# A minibinder against a streptococcal MarR family regulator

The target is a MarR family winged helix-turn-helix transcriptional regulator from Streptococcus.

Target sequence: MTETAISILIKRASLAFDKQANEQLVRIGLTNSQYKILKFLYRQPSLSVTQRMIEQHFDMSNPTVTGILQNLEKNDFIYRQTNPKDARSKVIGLSQKTLDMTDELLALGAAIDQELTKNLSSSDKENLKHLLQQLLGDSPC

Starting binder: MSEQEKELTAEYEKNSKKVKKLEAQLAKSSSKKEKKSLKKQIQDAIQEMRKINLGLYFLKNDPD

The two are predicted to dock like this:
């Protein structure tokens, strides 16, 4: 039996996660890049996010972020309005369509997790979680 | 607790208090038009709380 290194198994699991996440996101009309930006918007106070903050947080170029935001706006996932603190800039908000999907987006993570771990018992899932936390240095959740 | 997390938690609590105040007003209202407006304001505040909860979940599980 050929032994596969733990590090390679972790990489393969990460790739399996990406594939599952993409499949779920396609069903709701989102790309992974769009989903990353929506997650960032959820983490911020309402109407506090500018395009520059997104560029800086993700280390992305202005044209790249502009393209993603234009697509999100076109498909009614976000809206833009004048920044009340600086009239020369706009703030980005989550559309009503996105807010109506909030419970679905929360459930998305659980659905991916369930699929990836479907062949594991409950005790094996808890052991795996514990071991991964130890491997990562048990950094804050 | 991060500054973002503290700010979101404070906004959650503000909305929770707003819901309780609006529910008390709804219970005392006898106007159909006023009840409809109060129900919508309650729904909007609850939706904001759900948005905040997902944001807190993302902060915990995707800190970058």
């Amino acid at each position: 039996m050929t032994e596969t290194a733990i590090s390679i198994l972790i990489k393969r699991a990460s790739l399996a996660f990406d594939k599952q996440a993409n499949e779920q996101l396609v069903r709701i009309g989102l790309t992974n890049s769009q989903y990353k930006i929506l997650k960032f918007l959820y983490r911020q106070p309402s109407l506090s996010v500018t395009q520059r903050m997104i560029e800086q947080h993700f280390d992305m170029s202005n044209p790249t972020v502009t393209g993603i935001l234009q697509n999100l706006e076109k498909n009614d996932f976000i809206y833009r309005q004048t920044n009340p603190k600086d009239a020369r800039s706009k703030v980005i908000g989550l559309s009503q369509k996105t807010l109506d999907m909030t419970d679905e987006l929360l459930a998305l993570g659980a659905a991916i997790d369930q699929e990836l771990t479907k062949n594991l018992s409950s005790s094996d899932k808890e052991n795996l979680k514990h071991l991964l936390q130890q491997l990562l240095g048990d950094s804050p959740c | 607790m991060s500054e973002q997390e503290k700010e979101l938690t404070a906004e959650y609590e503000k909305n929770s208090k707003k819901v309780k105040k609006l529910e008390a007003q709804l219970a005392k209202s006898s106007s159909k038009k006023e009840k409809k407006s109060l129900k919508k304001q309650i729904q909007d505040a609850i939706q904001e709380m759900r948005k905040i909860n997902l944001g807190l979940y993302f902060l915990k599980n995707d800190p970058d």

All structures and effects on binding described here are computed by a prediction model, not measured in a laboratory.

## The binder's second helix and tail

Round 1 makes Gln47Tyr, Leu54Asn, Leu59Glu and Asp64Tyr in the starting binder, and the variant ranks far worse. The model cannot place it reliably, so only the old contacts offer clues. Binder Leu54 lies among the target's Tyr42, Thr102, Leu105 and Leu106, a largely nonpolar patch that probably suits asparagine poorly. The binder also gives up Leu59, which rests on target Arg43, and Gln47, which hydrogen-bonds to target Gln96 and Asp100. Any of these could contribute.

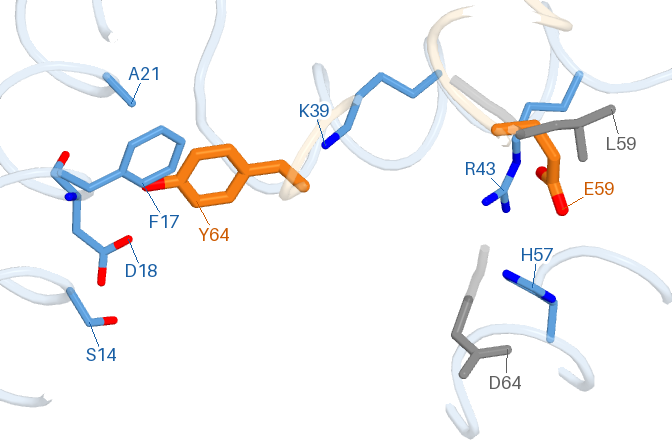
Asp64Tyr and Leu59Glu, laid onto the earlier design's pose near target Lys39, Arg43 and His57, with old side chains gray, new ones orange and target residues blue. Throughout, dashed lines are the polar contacts of just the one model drawn; the text counts only contacts that most of the models share.

In round 2, Leu59Ile alone ranks better and is carried forward. Both side chains lie against target Arg43, whose long carbon chain offers a surface for nonpolar contact. Elsewhere, binder Gln4 gains a hydrogen bond to that arginine's backbone, and binder Asp62 settles against target Lys39. Isoleucine's different branching may seat this end of the helix more snugly.

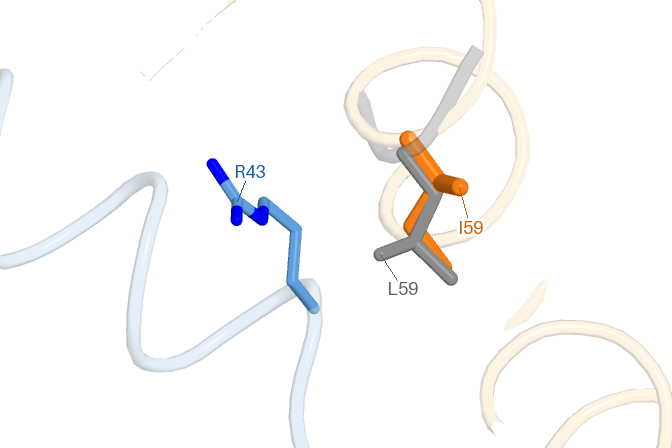
Leu59Ile beside target Arg43.

Round 3 combines Ser30Ala, Gln47Gly, Met49Gln and Phe58Tyr, and ranks level with the best design so far, so none is kept. Binder positions 30 and 49 make no lasting contact. Tyr58 meets the same target residues as phenylalanine did, Lys39, Tyr42 and Arg43, with no new bond from its hydroxyl. Gly47 gives up the contact with target Leu99, which suggests that the glutamine is dispensable.

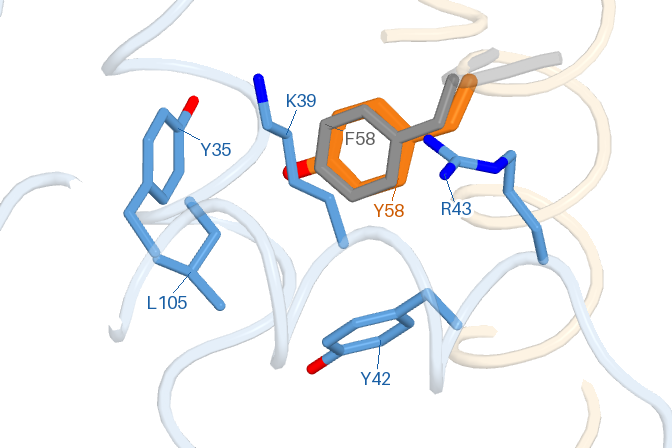
Phe58Tyr among target Tyr35, Lys39, Tyr42 and Arg43.

With Glu48Leu and Phe58Trp, the round 4 variant is expected to be a stronger binder, and both mutations are kept. Trp58 keeps the contacts with target Lys39, Tyr42 and Arg43, and its broader ring may cover them more fully. Leu48 cannot make glutamate's hydrogen bond to target Ser46, but binder Glu11 now bonds to that serine's side chain and backbone. Binder Gln47 also bonds to target Asp100. The gain cannot be assigned to either mutation alone.

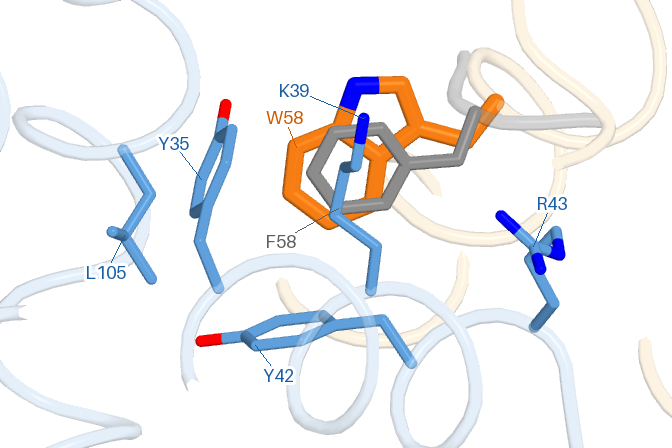
Phe58Trp among target Tyr35, Lys39, Tyr42 and Arg43.

Round 5 tries Asn61Tyr, which leaves the ranking essentially unchanged and is dropped. Neither residue engages the target from this spot near the end of the second helix, so the added ring seems to have nothing to work against.

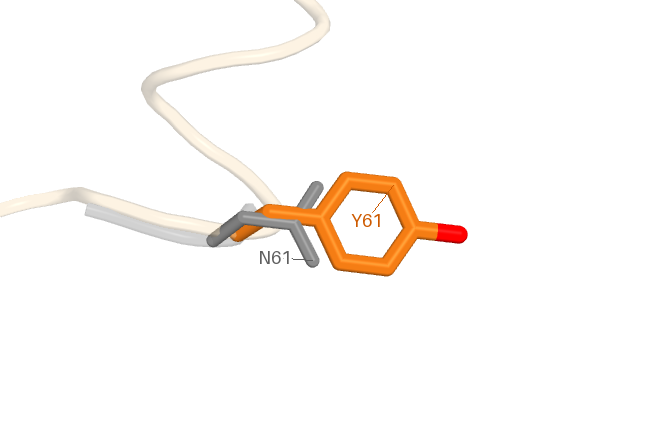
Asn61Tyr, with no target residue close enough to be drawn.

The round 6 set of Glu7Asp, Tyr57Phe, Trp58Leu and Asp62Lys is strongly disfavored by the calculation, which finds no dependable binding mode. Leucine removes the aromatic surface that Trp58 lays over target Lys39, Tyr42 and Arg43. Binder Asp62 had formed a salt bridge with that same Lys39, and a lysine would set like charges together. These seem likelier causes than the milder changes at binder 7 and 57, next to target Pro45 and Leu106, though none is isolated.

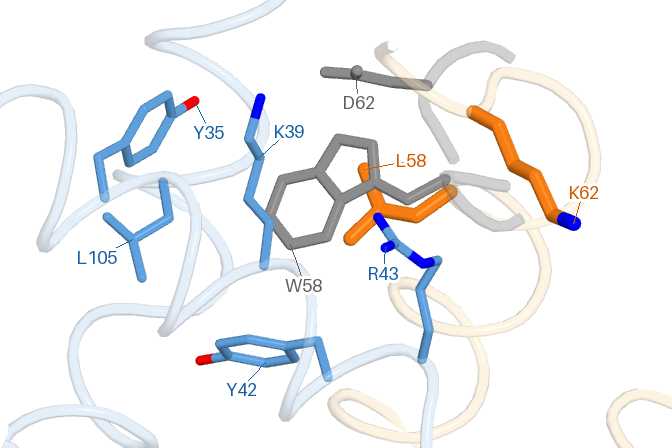
Trp58Leu and Asp62Lys near target Lys39, Tyr42 and Arg43.

## The edge near target Gln96 and Leu99

In round 7, the binder's Gln43Arg is neither favored nor disfavored, and is not kept. Neither side chain holds a contact with the target, so the new positive charge apparently finds no partner.

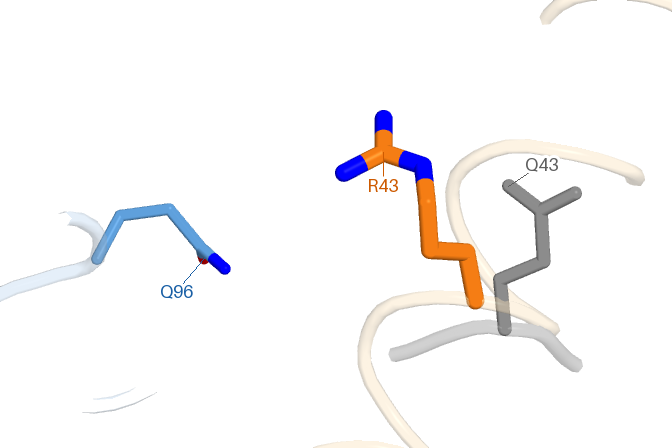
Binder mutation Gln43Arg, with target Gln96.

Round 8 brings Gln4Val, Ser16Ala, Asp44His and Gln47Gly, and the calculation favors the result, which becomes the best design so far. Binder His44 hydrogen-bonds to target Gln96, which aspartate did not engage. Gly47 surrenders glutamine's bonds to target Gln96 and Asp100, while neighboring binder Leu48 now meets target Leu99, perhaps because there is more room. Val4 loses the bond to the target's Arg43 backbone, binder Leu8 also leaves that arginine, and Ala16 stays off the interface. Trading polar contacts for a leucine pair may help, but the four mutations share the credit.

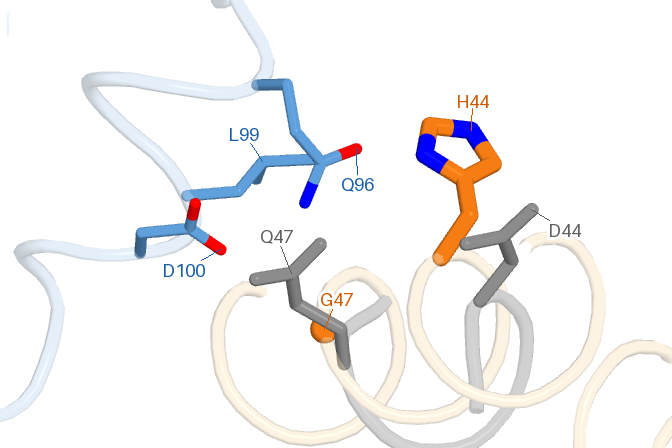
Gln47Gly and Asp44His near target Gln96, Leu99 and Asp100.

Glu7Met, Thr9Val, Glu34Asp and His44Leu together rank about the same in round 9 and are set aside. Binder Met7 rests on target Pro45 as glutamate did, and positions 9 and 34 remain out of contact. Leu44 only grazes target Gln96 and Leu99, so the histidine's hydrogen bond appears not to be essential.

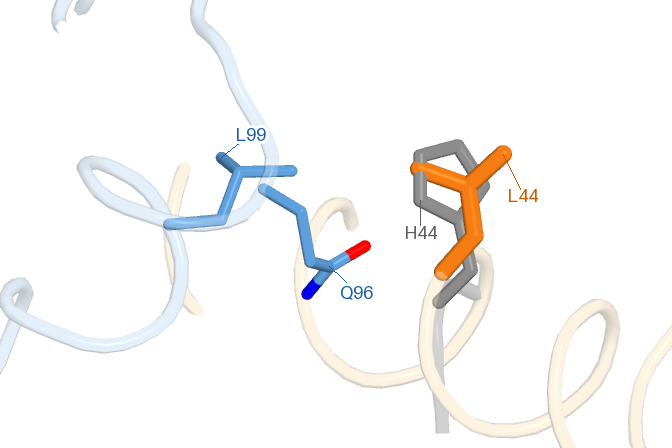
His44Leu beside target Gln96 and Leu99.

## The center, around target Tyr42

Round 10 introduces Glu7Trp, Lys51Arg, Trp58Phe and Ile59Ala, and is expected to give a much weaker binder. In the best design so far, binder Lys51 runs along target Tyr42, Leu94 and Leu99 and hydrogen-bonds to the backbone of Tyr42 and Gln44. Arginine keeps those bonds and adds one to the target's Leu41 backbone, but loses Leu94. Ala59 is too short to cover target Arg43, while Phe58 keeps the ring's contacts and also reaches target Tyr35. Trp7 still meets target Pro45, yet binder Leu8 loses that proline and Glu11 loses its bonds to target Ser46. The cost may be spread over several sites.

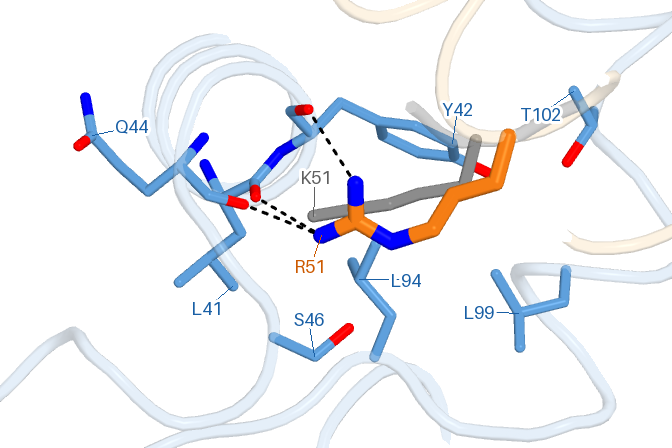
Lys51Arg among target Leu41, Tyr42, Gln44, Leu94 and Leu99.

The mutations of round 11, Glu7Ser, Arg50Tyr, Lys51Ser and Asp64Leu, rank far worse. Binder Ser51 still touches target Tyr42 but reaches neither the backbone nor the leucines that lysine engaged. In the tail, Leu64 forfeits aspartate's salt bridge with target Arg43 and hydrogen bond to target His57. Ser7 stays on target Pro45, although binder Leu8 slips off it, and position 50 only skims target Thr102 before and after. Losing lysine's reach is a plausible main cause.

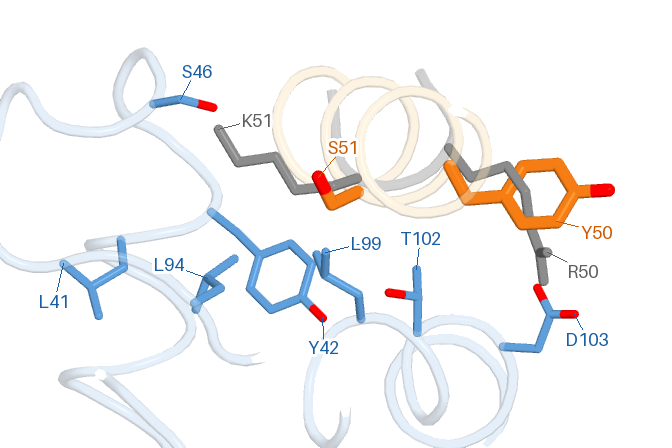
Lys51Ser and Arg50Tyr near target Tyr42, Leu94, Leu99 and Thr102.

Round 12 tests Leu48Ile, Leu54Ile, Gly55Thr and Asp64Lys. The calculation heavily disfavors them and yields no trustworthy complex. Binder Gly55 sits close to target Tyr42 and Arg43, where threonine may not fit. The isoleucines reshape the contacts of binder 48 with target Leu99 and of binder 54 with target Tyr42, Thr102 and Leu106, and all three branched residues suit a helix less well than leucine. Lys64 would also face the positive charge of target Arg43.

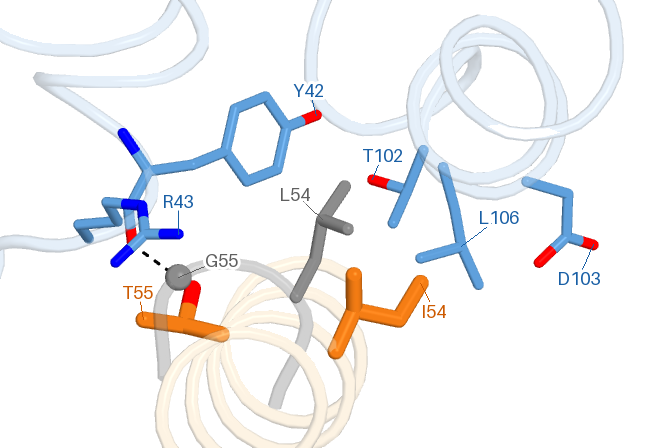
Leu54Ile and Gly55Thr near target Tyr42, Arg43, Thr102 and Leu106.

In round 13, Glu7Asp, Leu8Phe, Lys51Phe and Asp62Arg give a variant that ranks far worse, with an uncertain placement. A phenyl ring at binder 51 cannot donate lysine's hydrogen bonds, and Arg62 replaces the partner of target Lys39 with a like charge. Binder positions 7 and 8 both change shape against target Pro45 as well, so the causes cannot be separated.

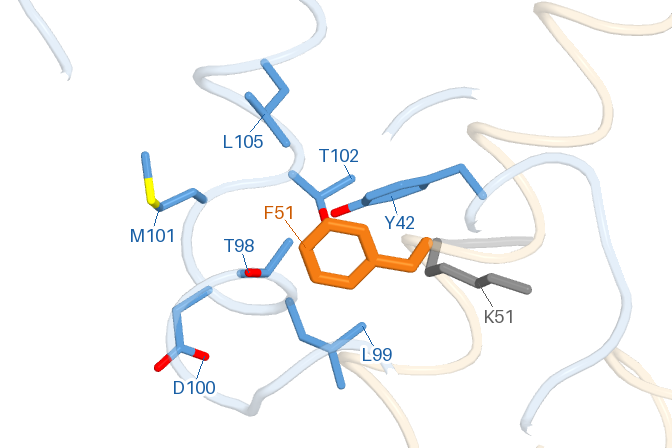
Lys51Phe, laid onto the earlier design's pose near target Tyr42, Leu99 and Thr102.

## The binder's first helix and target Pro45

Round 14 pairs Glu7Met with Leu8Asp, and the variant is expected to be a weaker binder. Binder Met7 stays against target Pro45, but Asp8 scarcely reaches the proline that leucine covered. Binder Val4 moves onto it and Asp64 leans on target His57, while binder Glu11 fits less closely against target Ser46. Because Glu7Met was tolerated in round 9, the likelier cause is the short, charged aspartate facing a nonpolar ring.

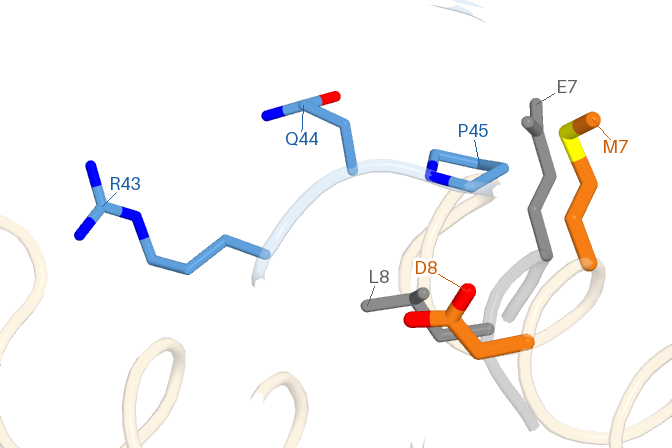
Leu8Asp and Glu7Met beside target Arg43, Gln44 and Pro45.

## The second helix along target Leu99 and Thr102

Leu48Phe, the only mutation in round 15, ranks worse. Phenylalanine still contacts target Leu99, but binder His44 loses its hydrogen bond to target Gln96. That bond seemed expendable in round 9, so its loss may be a symptom of a bulkier ring fitting awkwardly.

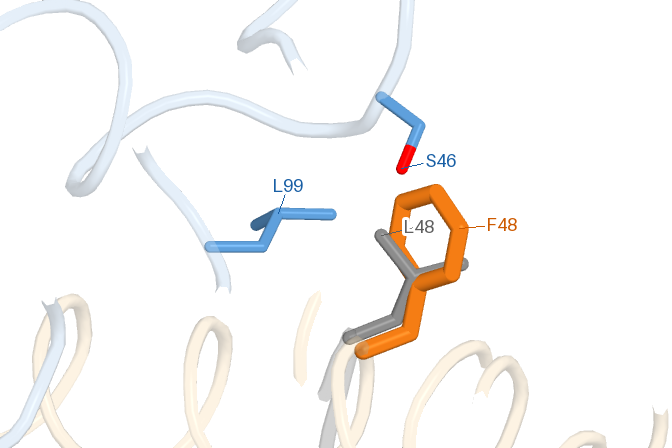
Leu48Phe near target Ser46 and Leu99.

Round 16 makes His44Glu, Gly47Ala, Arg50Asn and Asp64Gln, with no appreciable shift in ranking, and is not carried forward. Binder Glu44 loses the bond to target Gln96, while Ala47 and Asn50 only brush the target. Gln64 gives up the salt bridge with target Arg43 and the bond to target His57. These outer polar contacts appear optional, which points further toward Lys51Ser as the problem in round 11.

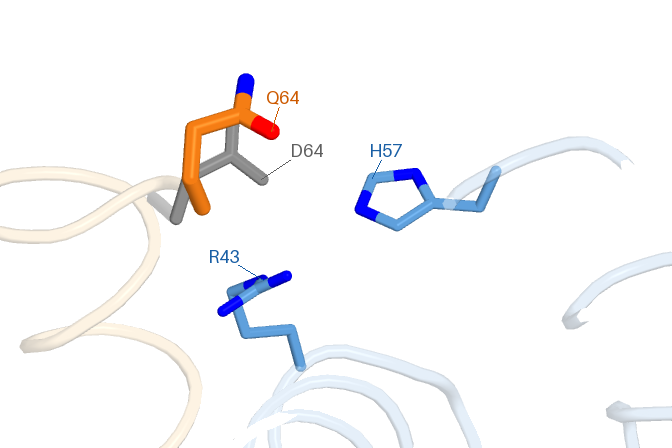
Asp64Gln beside target Arg43 and His57.

With Glu7Leu, Arg50Leu, Lys51Phe and Asp64Ala, round 17 is expected to give a far weaker binder, and the model settles on no reliable arrangement. Binder positions 7, 50 and 64 have each tolerated another substitution, so suspicion falls on the loss of Lys51 and its bonds to the backbone of target Tyr42 and Gln44.

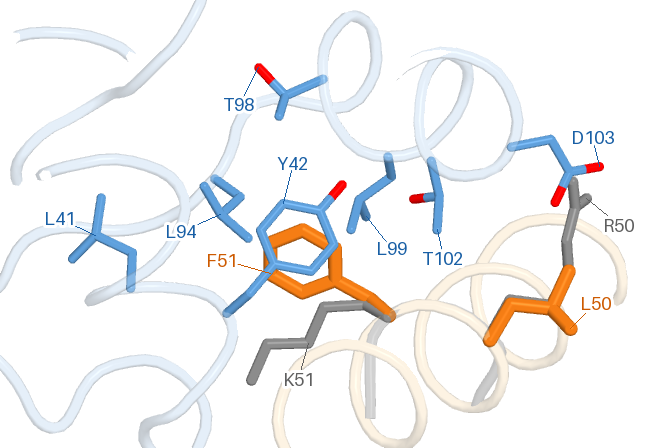
Lys51Phe and Arg50Leu, laid onto the earlier design's pose near target Tyr42, Leu94, Leu99 and Thr102.

## What the predictions favor

The overall best is the round 8 design, which ranks far better than the start and has a confidently predicted interface. It carries Gln4Val, Ser16Ala, Asp44His, Gln47Gly, Glu48Leu, Phe58Trp and Leu59Ile.

Final binder: MSEVEKELTAEYEKNAKKVKKLEAQLAKSSSKKEKKSLKKQIQHAIGLMRKINLGLYWIKNDPD

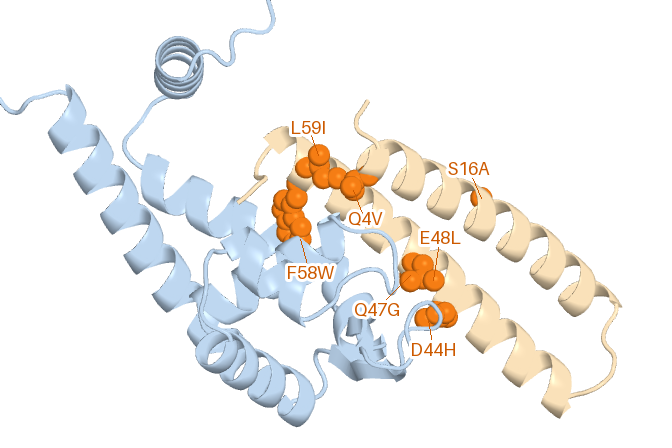
The final complex, with the target pale blue, the binder pale orange and side chains that differ from the start as orange spheres.

The predictions favor a second helix centered on target Tyr42. Binder 51 suits lysine, with a slender chain for target Leu94 and Leu99 and a tip that bonds to the target's backbone. Every variant replacing it ranks far worse, though always alongside other mutations. Binder Leu54 and Tyr57 cover the patch around target Leu106. An aromatic ring at 58, tryptophan in the best design, spans target Lys39, Tyr42 and Arg43, and isoleucine at 59 is preferred over leucine.

Around this core, the predictions favor leucine at binder 48 against target Leu99 and at binder 8 against target Pro45. The best design also pairs binder Glu11 with target Ser46 and binder Asp62 with target Lys39. Binder positions 7, 44, 47, 50 and 64 allow some variety, while the changes tried at 43 and 61 offer nothing.

Phenylalanine at binder 48 is disfavored on its own. Combined mutations also argue, less directly, against aspartate at 8, a polar or beta-branched residue at 54, added bulk at 55, loss of the ring at 58, and positive charge at 62 or 64, facing the target's Lys39 and Arg43.